# A nanobody against ribosome-binding factor A

Target, ribosome-binding factor A: MAQHYRVGRLEQEIEREVNDILLKRVRDPRVAGVTITGVTVTGDLQQATIYYSILSDKASDGEKTAAGLAKATGLIRSELGSRLSIYKTPELTFERDNSVQYGSRIDELINNLKRQD

Starting nanobody, numbered sequentially along the chain: QVQLQESGGGLVQAGGSLRLSCAASGSLSSNNFMGWYRQAPGKQREFVAISSSTNPYYAGSVKGRFTISRDNAKNTVYLQMNSLEPEDTAVYYCNVYVRRTHYWGQGTQVTVSA

Folding the sequences together gives this model.
């Protein structure tokens, strides 16, 4: 119970700080449209999965953003380390979250099926 | 953990306009997505518009007619609906997406008469 509470607080801090880092410190235009939608941290506090979304249906935008985040991961982790009050900054992995666009994705699939009838 | 209150629905003639509002309470930041979905009788809930810290995104059927806007100081999102058509008749639901969870309002009825 205490470990889950501490993990949950760290997840919220990482979410807030990574959003700010992406806005203010990362100059790569490929990540300009990224919004962090959630963070999960392992119980040992060593690994963090950072979920992000972009509001684009283009596959090329998804690929560009993934590449941009991969390149920026070291900078983001370094900046995050300077902002967190923990001994060791977790390793960061970025994962795209498509749930924000769930409704628009479903509408697109339905429209495609109707056209193929 | 997040409570949503929609307002602004009603009956309007085709070609008319309505403005929907949704106030959110609870733990929410300016980076969280806020938006609108709708559900017509007998149909699945469908996406209408969404706003975040970036450019808004619209369903193709409403693009150019509807405008989403947001007042972060009030945690309030608006949907300006212009050039309404009978096909826009639905219950409109406010939605926020916080920590990978969708929260829904109770809905507000929009009815567009021919």
């Amino acid at each position: 119970m205490a470990q889950h509470y501490r993990v949950g607080r760290l997840e919220q801090e990482i979410e807030r700080e990574v959003n700010d880092i992406l806005l203010k410190r990362v100059r790569d235009p490929r990540v300009a449209g990224v919004t962090i939608t959630g963070v999960t941290v392992t119980g040992d506090l060593q690994q963090a999965t950072i979920y992000y979304s972009i509001l684009s249906d283009k596959a090329s935008d998804g690929e560009k953003t993934a590449a941009g985040l991969a390149k920026a991961t070291g900078l983001i982790r370094s900046e995050l380390g300077s902002r967190l009050s923990i001994y060791k900054t977790p390793e960061l992995t970025f994962e795209r979250d498509n749930s924000v666009q769930y409704g628009s994705r479903i509408d697109e699939l339905i429209n495609n099926l109707k056209r193929q009838d | 953990q997040v409570q949503l209150q929609e307002s602004g629905g009603g009956l309007v003639q085709a070609g008319g306009s309505l403005r929907l509002s949704c106030a959110a309470s609870g733990s929410l930041s300016s980076n969280n997505f806020m938006g609108w979905y709708r559900q017509a009788p007998g149909k699945q809930r469908e996406f209408v518009a969404i706003s975040s810290s970036t450019n808004p995104y619209y369903a193709g059927s409403v693009k150019g007619r509807f405008t989403i806007s947001r007042d972060n100081a009030k945690n309030t999102v608006y949907l300006q609906m212009n050039s309404l058509e009978p096909e826009d008749t639905a219950v409109y639901y406010c939605n926020v997406y916080v920590r990978r969870t969708h929260y829904w309002g109770q809905g507000t009825q929009v009815t567009v008469s021919a």

All structures and outcomes here were predicted by computation, and none was measured in an experiment.

## CDR1 and CDR2 beside target N19 and L55

Step 1 changed the binder from N to S at position 31, N to F at 32, N to Q at 55 and Y to N at 57. N31 had rested against target N19, while N32 and N55 only grazed target E15 and L55, respectively. Y57 had leaned on target L55 and hydrogen-bonded to target D57.

The modelled interface improved, and this became the working design. The binder settled in a different position, with S31 hydrogen-bonding to target N19 and the I36 backbone, and N57 to target Y102. F32 and Q55 made only glancing contacts. Binder R99 gained a backbone hydrogen bond with target T37, while binder T54 left target G33. The added hydrogen bonds may explain the gain, though no single change could be credited.

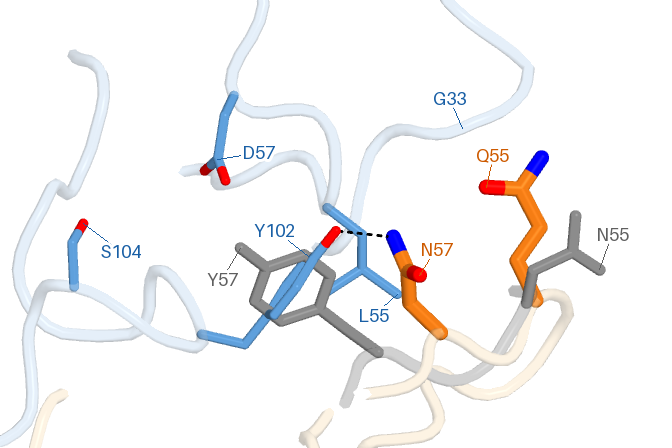
Y to N at 57 and N to Q at 55 near target G33, L55, D57 and Y102, with old side chains gray, new ones orange and target residues blue. The close-ups each come from a single predicted structure, whose polar contacts are dashed; only those that persist from model to model count as bonds in the text.

## CDR3 along the target strand at T37

Step 2 tried I to V at position 50 and R to Q at 100. I50 had touched target L55 and Y102. R100 had paired backbone to backbone with target T37 and lain against target Y51.

The modelled interface deteriorated, so the working design stayed. V50 kept target L55 but traded Y102 for V100, and Q100 retained the arginine's contacts. These small differences did not clearly explain the decline.

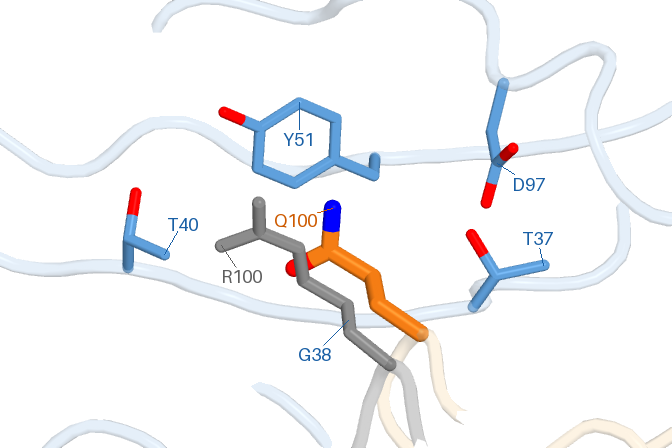
R to Q at 100, with target T37, G38, Y51 and D97.

Step 3 combined Y to M at position 97 with V to I at 98. Y97 had nestled among target T37, D97, S99 and V100, hydrogen-bonding to that aspartate. V98 had only brushed target T37.

A large deterioration of the modelled interface followed, and the binder could not be placed reliably. Methionine has neither tyrosine's flat ring nor its hydroxyl, which made position 97 the likelier cause.

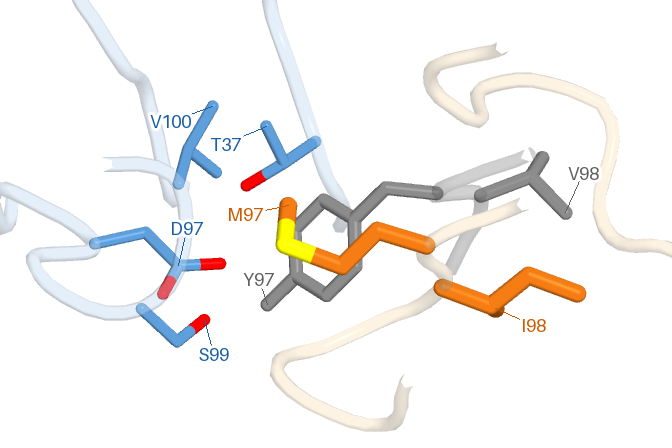
Y to M at 97 and V to I at 98, with target T37, D97, S99 and V100.

In step 4, Q to M at position 55 accompanied Y to S at 97. Q55 had sat lightly against target G33 and L55, and Y97 occupied the patch around target D97.

The modelled interface deteriorated sharply, leaving no dependable placement. Serine has a hydroxyl, but is probably too short to reach the aspartate or cover the surrounding surface.

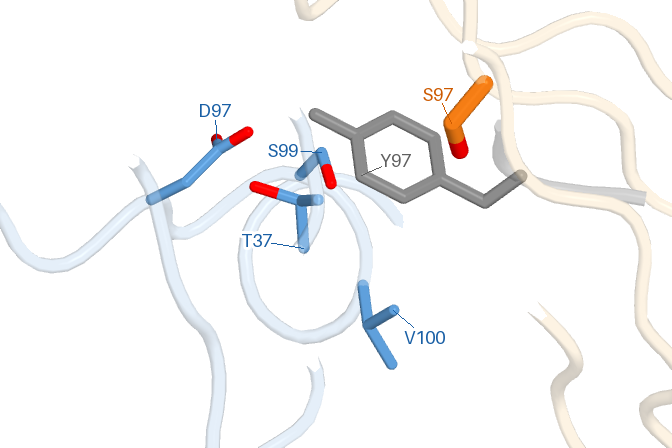
Y to S at 97, with target T37, D97, S99 and V100.

## The loops facing target E15, T35 and L55

Step 5 made S to G changes at positions 29 and 52. S29 had hydrogen-bonded to E15 on a target helix, and S52 had skimmed target T35 and L55.

The modelled interface deteriorated greatly. Neither glycine held a lasting contact, although binder Y37, F47 and I50 picked up contacts around target Q101 and Y102. Glycine removes the hydroxyl and adds flexibility, so both loops may have been less well anchored.

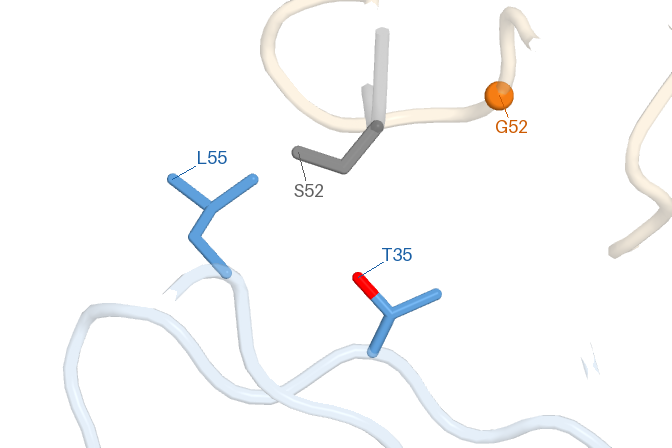
S to G at 52, with target T35 and L55.

Step 6 introduced S to K at position 29, S to R at 52, P to N at 56 and N to H at 57. S29 had bonded to target E15 and N57 to target Y102, while S52 and P56 lay at the fringe of target L55.

Here the modelled interface deteriorated severely, and no trustworthy complex emerged. Long, charged side chains may have crowded the spaces the serines occupied, but the four effects could not be separated.

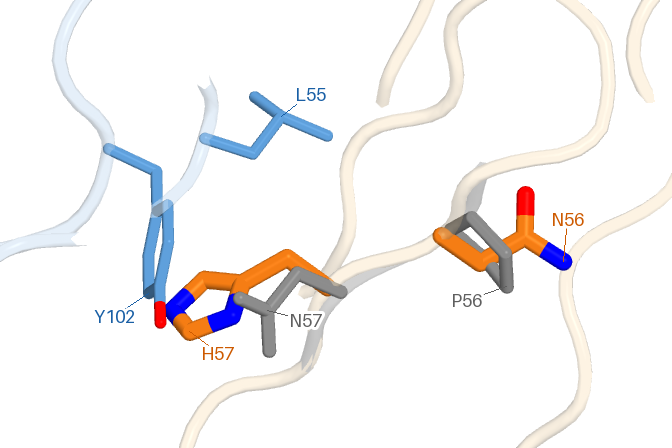
N to H at 57 and P to N at 56 near target L55 and Y102, with the variant laid onto the earlier design's pose.

Step 7 paired Y to M at position 58 with R to T at 100. Y58 had made no persistent contact, whereas R100 had joined the target strand at T37 and touched target Y51.

The result was a marked deterioration of the modelled interface. Neither new residue engaged the target steadily, though binder N57 came against target L55. Even the backbone bond at position 100 disappeared, suggesting that a short, branched side chain supported this pairing poorly.

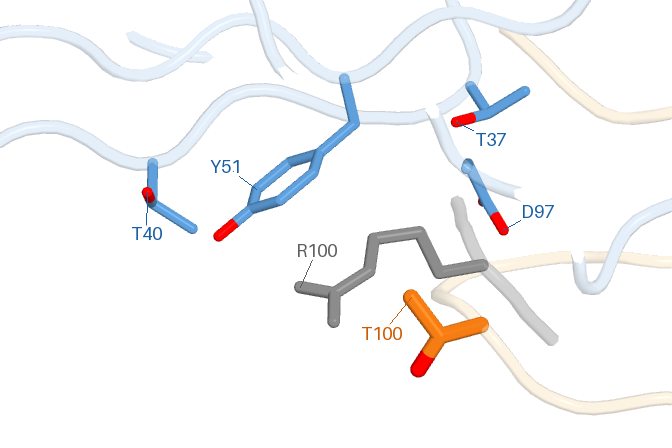
R to T at 100, with target T37, T40, Y51 and D97.

The changes in step 8 were F to R at position 32 and R to M at 99. F32 had grazed target T35, and the backbone of R99 had bonded to target T37.

The modelled interface deteriorated badly, with the binder's position left uncertain. Methionine can make the same backbone bond, so the listed interaction alone did not explain this. Losing a positive charge near target E15 may have mattered, as may losing the ring at binder position 32.

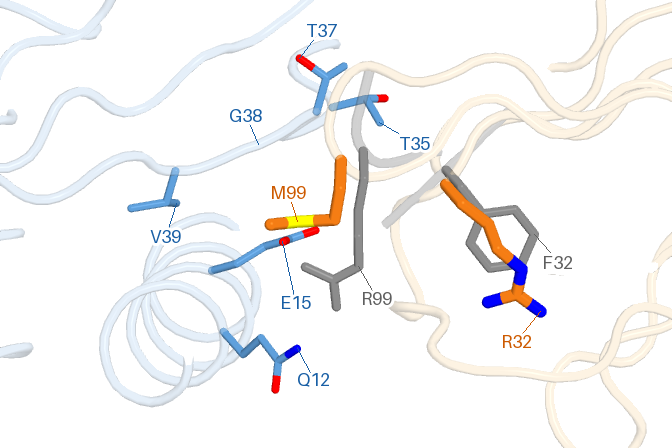
R to M at 99 and F to R at 32, with target E15, T35, T37 and G38.

Step 9 tested S to L at position 52 and N to G at 57. S52 had been in light contact with target T35 and L55, and N57 had rested on and bonded to target Y102.

Together they caused the modelled interface to deteriorate heavily, and no credible arrangement was found. Leucine may have been too bulky for the serine's place, while glycine offered no side chain for hydrogen bonding.

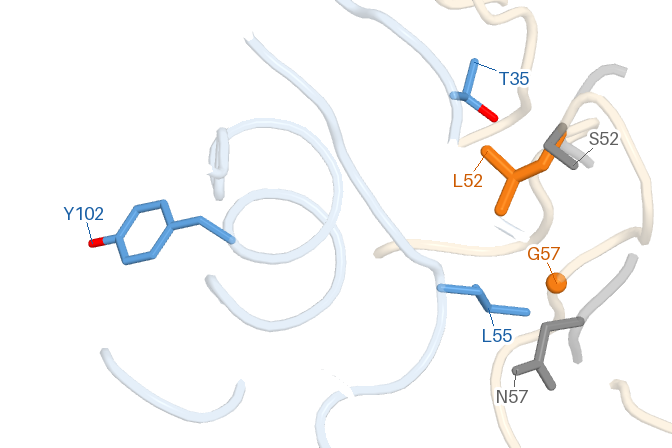
S to L at 52 and N to G at 57, with target T35, L55 and Y102.

Step 10 brought S to G at positions 29 and 30, F to H at 33 and Y to H at 97. The serines had bonded to target E15 and N19, respectively. F33 had covered target T35, T37, S53, L55 and V100, next to the patch held by Y97.

The modelled interface deteriorated drastically and the docking became unreliable. Histidine kept a ring at both sites, but a smaller, more polar one, which probably suited this partly nonpolar surface less well. The lost serine bonds could also have contributed.

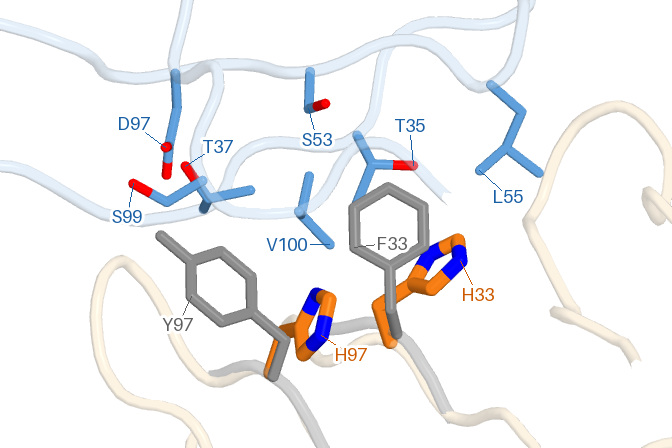
F to H at 33 and Y to H at 97 near target T35, T37, L55, D97 and V100, with the variant superposed on the earlier design's pose.

Step 11 joined S to G at position 29 with N to F at 57, replacing the hydrogen-bond partners of target E15 and Y102.

Deterioration of the modelled interface was again large. The binder moved: G29 made no stable contact, F57 lay against target L55, and binder Y37 engaged target residues 100 to 102. Binder F33 left target S53 and L55, and binder R99 lost its bond to target T37. Like the starting tyrosine, a ring at 57 leaned on target L55, perhaps at the cost of that backbone pairing.

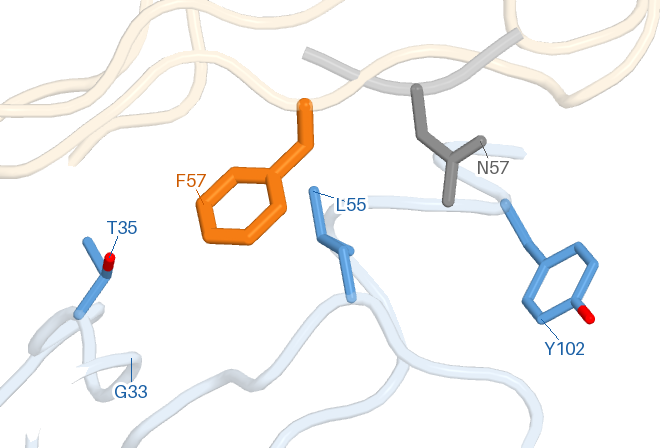
N to F at 57, with target G33, T35, L55 and Y102.

## Binder position 33 and the surrounding contacts

Step 12 changed F to L at position 33 and S to R at 53. F33 had spanned target T35, T37, S53, L55 and V100, while binder S53 had no regular partner.

The modelled interface improved, and both changes entered the working design. L33 kept target T35, L55 and V100, and R53 made no consistent contact. Binder S29 now rested against target E15, and binder Y37 bonded to the target Q101 backbone, while binder Y97 and H102 let go of target S99. Leucine may have fitted the nonpolar patch more comfortably, although an indirect effect of R53 remained possible.

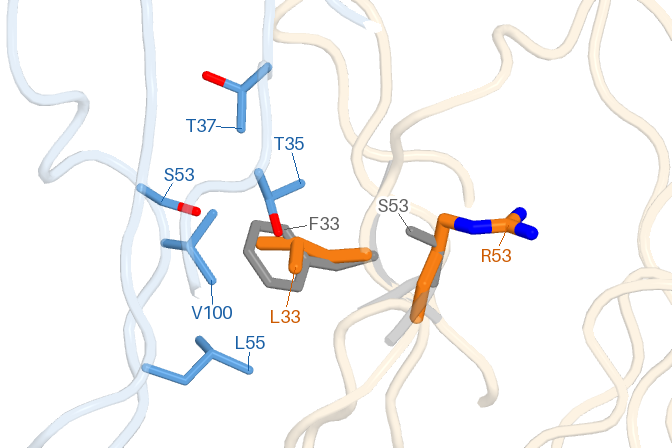
F to L at 33 and S to R at 53, with target T35, T37, S53, L55 and V100.

Step 13 tried L to N at position 33 and Y to R at 97. L33 had touched target T35, L55 and V100, and Y97 had lain on target T37, D97 and V100, still bonding to the aspartate.

The modelled interface deteriorated steeply, without a convincing bound arrangement. Arginine could in principle pair with target D97, but both replacements probably brought too much polarity beside target V100.

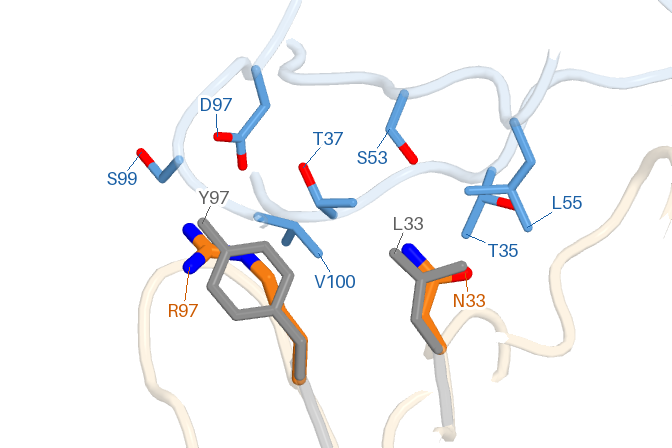
Y to R at 97 and L to N at 33 near target T35, L55, D97 and V100, with the variant overlaid on the earlier design's pose.

Step 14 comprised S to K at position 31, L to E at 33, S to T at 51 and Y to S at 97. S31 had bonded to target N19 and the I36 backbone, and S51 had brushed target L55. L33 and Y97 had flanked target V100.

This set made the modelled interface deteriorate greatly, and the complex was poorly defined. A carboxylate against nonpolar side chains was one plausible cause, alongside the loss of the tyrosine and of the serine's hydrogen bonds.

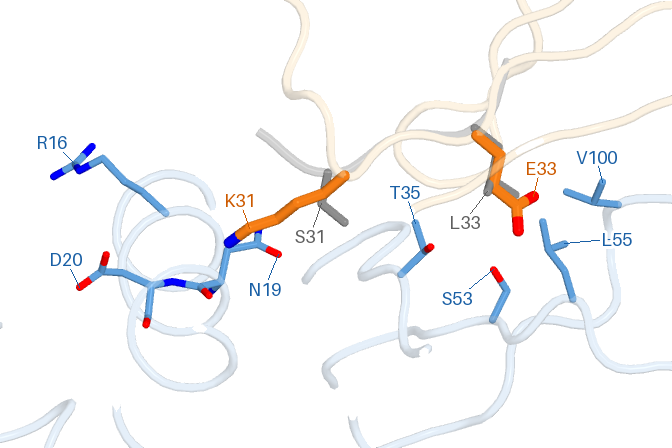
L to E at 33 and S to K at 31 near target N19, T35, L55 and V100, with the variant placed on the earlier design's pose.

In step 15 the changes were S to Y at position 31 and F to I at 32. S31 had been tucked against target I36, bonding to its backbone and to target N19. F32 had only skimmed target T35.

The modelled interface deteriorated by a wide margin, and no placement could be trusted. Tyrosine was probably too large to put its hydroxyl where serine's had been.

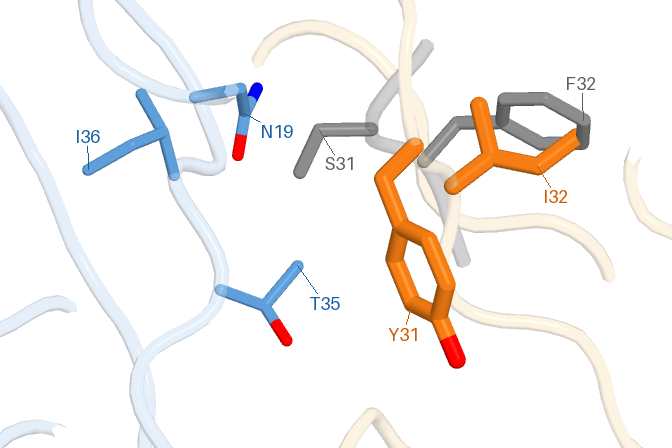
S to Y at 31 and F to I at 32, with target N19, T35 and I36.

Step 16 made S to G at position 31, L to I at 33, Y to G at 58 and R to N at 100. S31 had bridged target N19 and I36, and L33 had met target T35, L55 and V100. Y58 had grazed target G103, while R100 had bonded to target T37 and touched G38 and Y51.

Once more the modelled interface deteriorated sharply. The binder repositioned, and G31, G58 and N100 made only faint contacts. I33 kept target T35 and V100 but missed L55, and binder F47 left target Y102. New contacts from binder S29, I50 and S52 apparently did not compensate for the hydrogen bonds lost at 31 and 100.

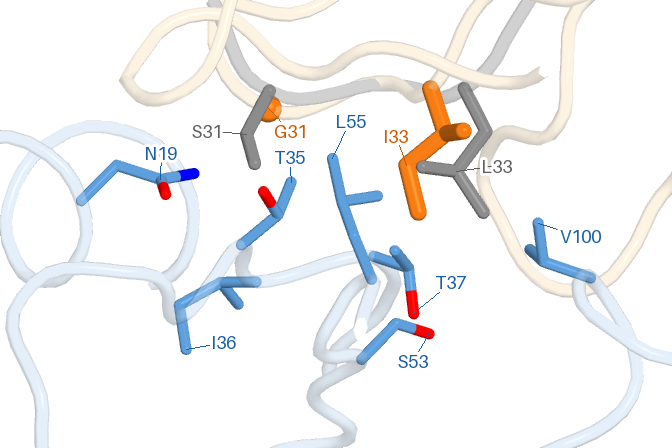
L to I at 33 and S to G at 31, with target N19, T35, I36, L55 and V100.

Step 17 combined S to H at position 29 with Y to N at 97. S29 had lain against target E15, and Y97 against target T37, D97 and V100.

The modelled interface suffered a large deterioration, with no settled position for the binder. Asparagine can donate a hydrogen bond, but likely lacked the reach and broad face of tyrosine.

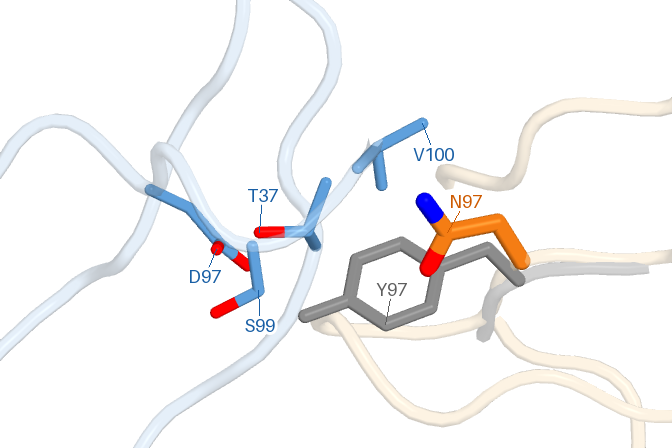
Y to N at 97 near target T37, D97, S99 and V100, with the variant laid over the earlier design's pose.

## The margins of the three loops

Step 18 introduced P to A at position 56 and V to Q at 98. P56 had made no sustained contact, and V98 had only brushed target T37.

The modelled interface improved, and the pair was carried into the working design. A56 grazed target L55 and Q98 stayed at the edge of target T37. The gains lay elsewhere: binder Q55 settled against target G33 and L55, and binder S29 regained its hydrogen bond to target E15. Removing proline's constraint may have let CDR2 fit more closely, though the two changes were not tested apart.

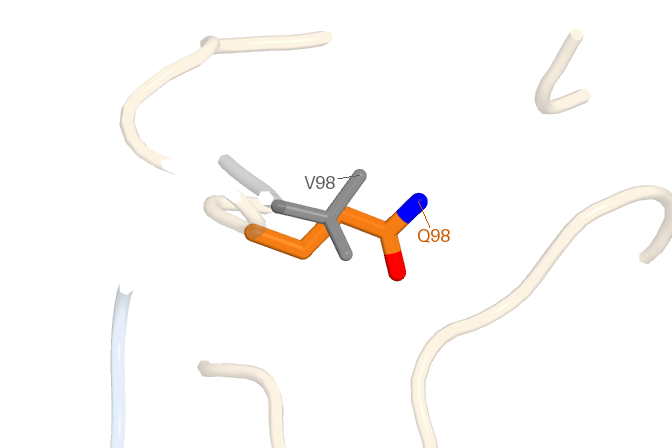
V to Q at 98, with no target residue near enough to be drawn.

Step 19 tested S to L at position 29 and L to K at 33. S29 had bonded to target E15, and L33 had rested on target T35, L55 and V100.

The modelled interface deteriorated severely, and the binder had no reliable position. Leucine's side chain could not hydrogen-bond to the glutamate, and lysine probably put an unpaired charge on the nonpolar patch.

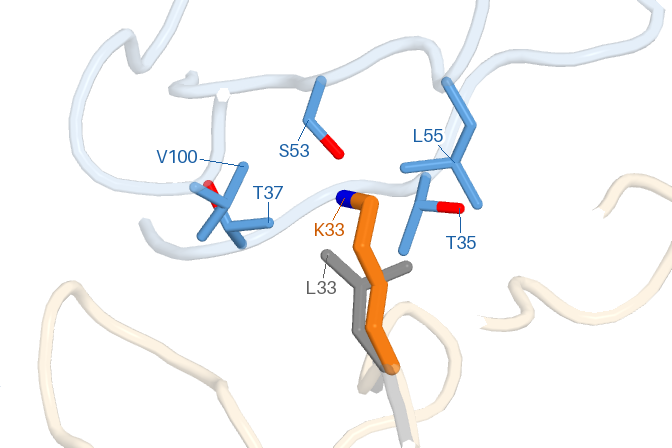
L to K at 33 near target T35, L55 and V100, with the variant superposed on the earlier design's pose.

## The complete interface

The best design was the one from step 18, carrying the changes of steps 1, 12 and 18. Its modelled interface was confidently predicted and greatly improved over the start.

Final nanobody: QVQLQESGGGLVQAGGSLRLSCAASGSLSSSFLMGWYRQAPGKQREFVAISSRTQANYAGSVKGRFTISRDNAKNTVYLQMNSLEPEDTAVYYCNVYQRRTHYWGQGTQVTVSA

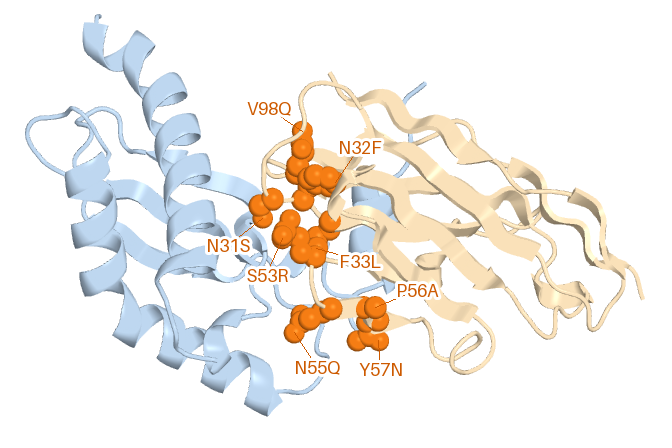
The whole final complex, with the target pale blue, the binder pale orange and side chains that differ from the start as orange spheres.

Along the target's helix, the predictions favored small hydrogen-bonding residues: binder S29 for target E15, and binder S30 and S31 for target N19, with S31 also reaching the I36 backbone. On the patch formed by target T35, L55 and V100, they favored a nonpolar residue at binder position 33, with leucine in the best design and phenylalanine tolerated. Binder I50, S52 and Q55 surrounded target L55, binder Q55 and N57 bonded to its backbone, and framework F47 met target Y102.

In CDR3, the predictions favored tyrosine at 97, with a ring to cover target T37 and V100 and a hydroxyl for target D97. They also favored arginines at binder positions 99 and 100, whose backbones paired with target T37. In the final model, R99 formed a salt bridge with target E15 and R100 lay against target Y51.

Because changes always came in groups, the cautions are inferences from recurring patterns. The predictions argued against replacing binder Y97, putting polar or charged residues at 33, shortening R100, or exchanging the serines at 29, 31 and 52 for either glycine or bulky side chains.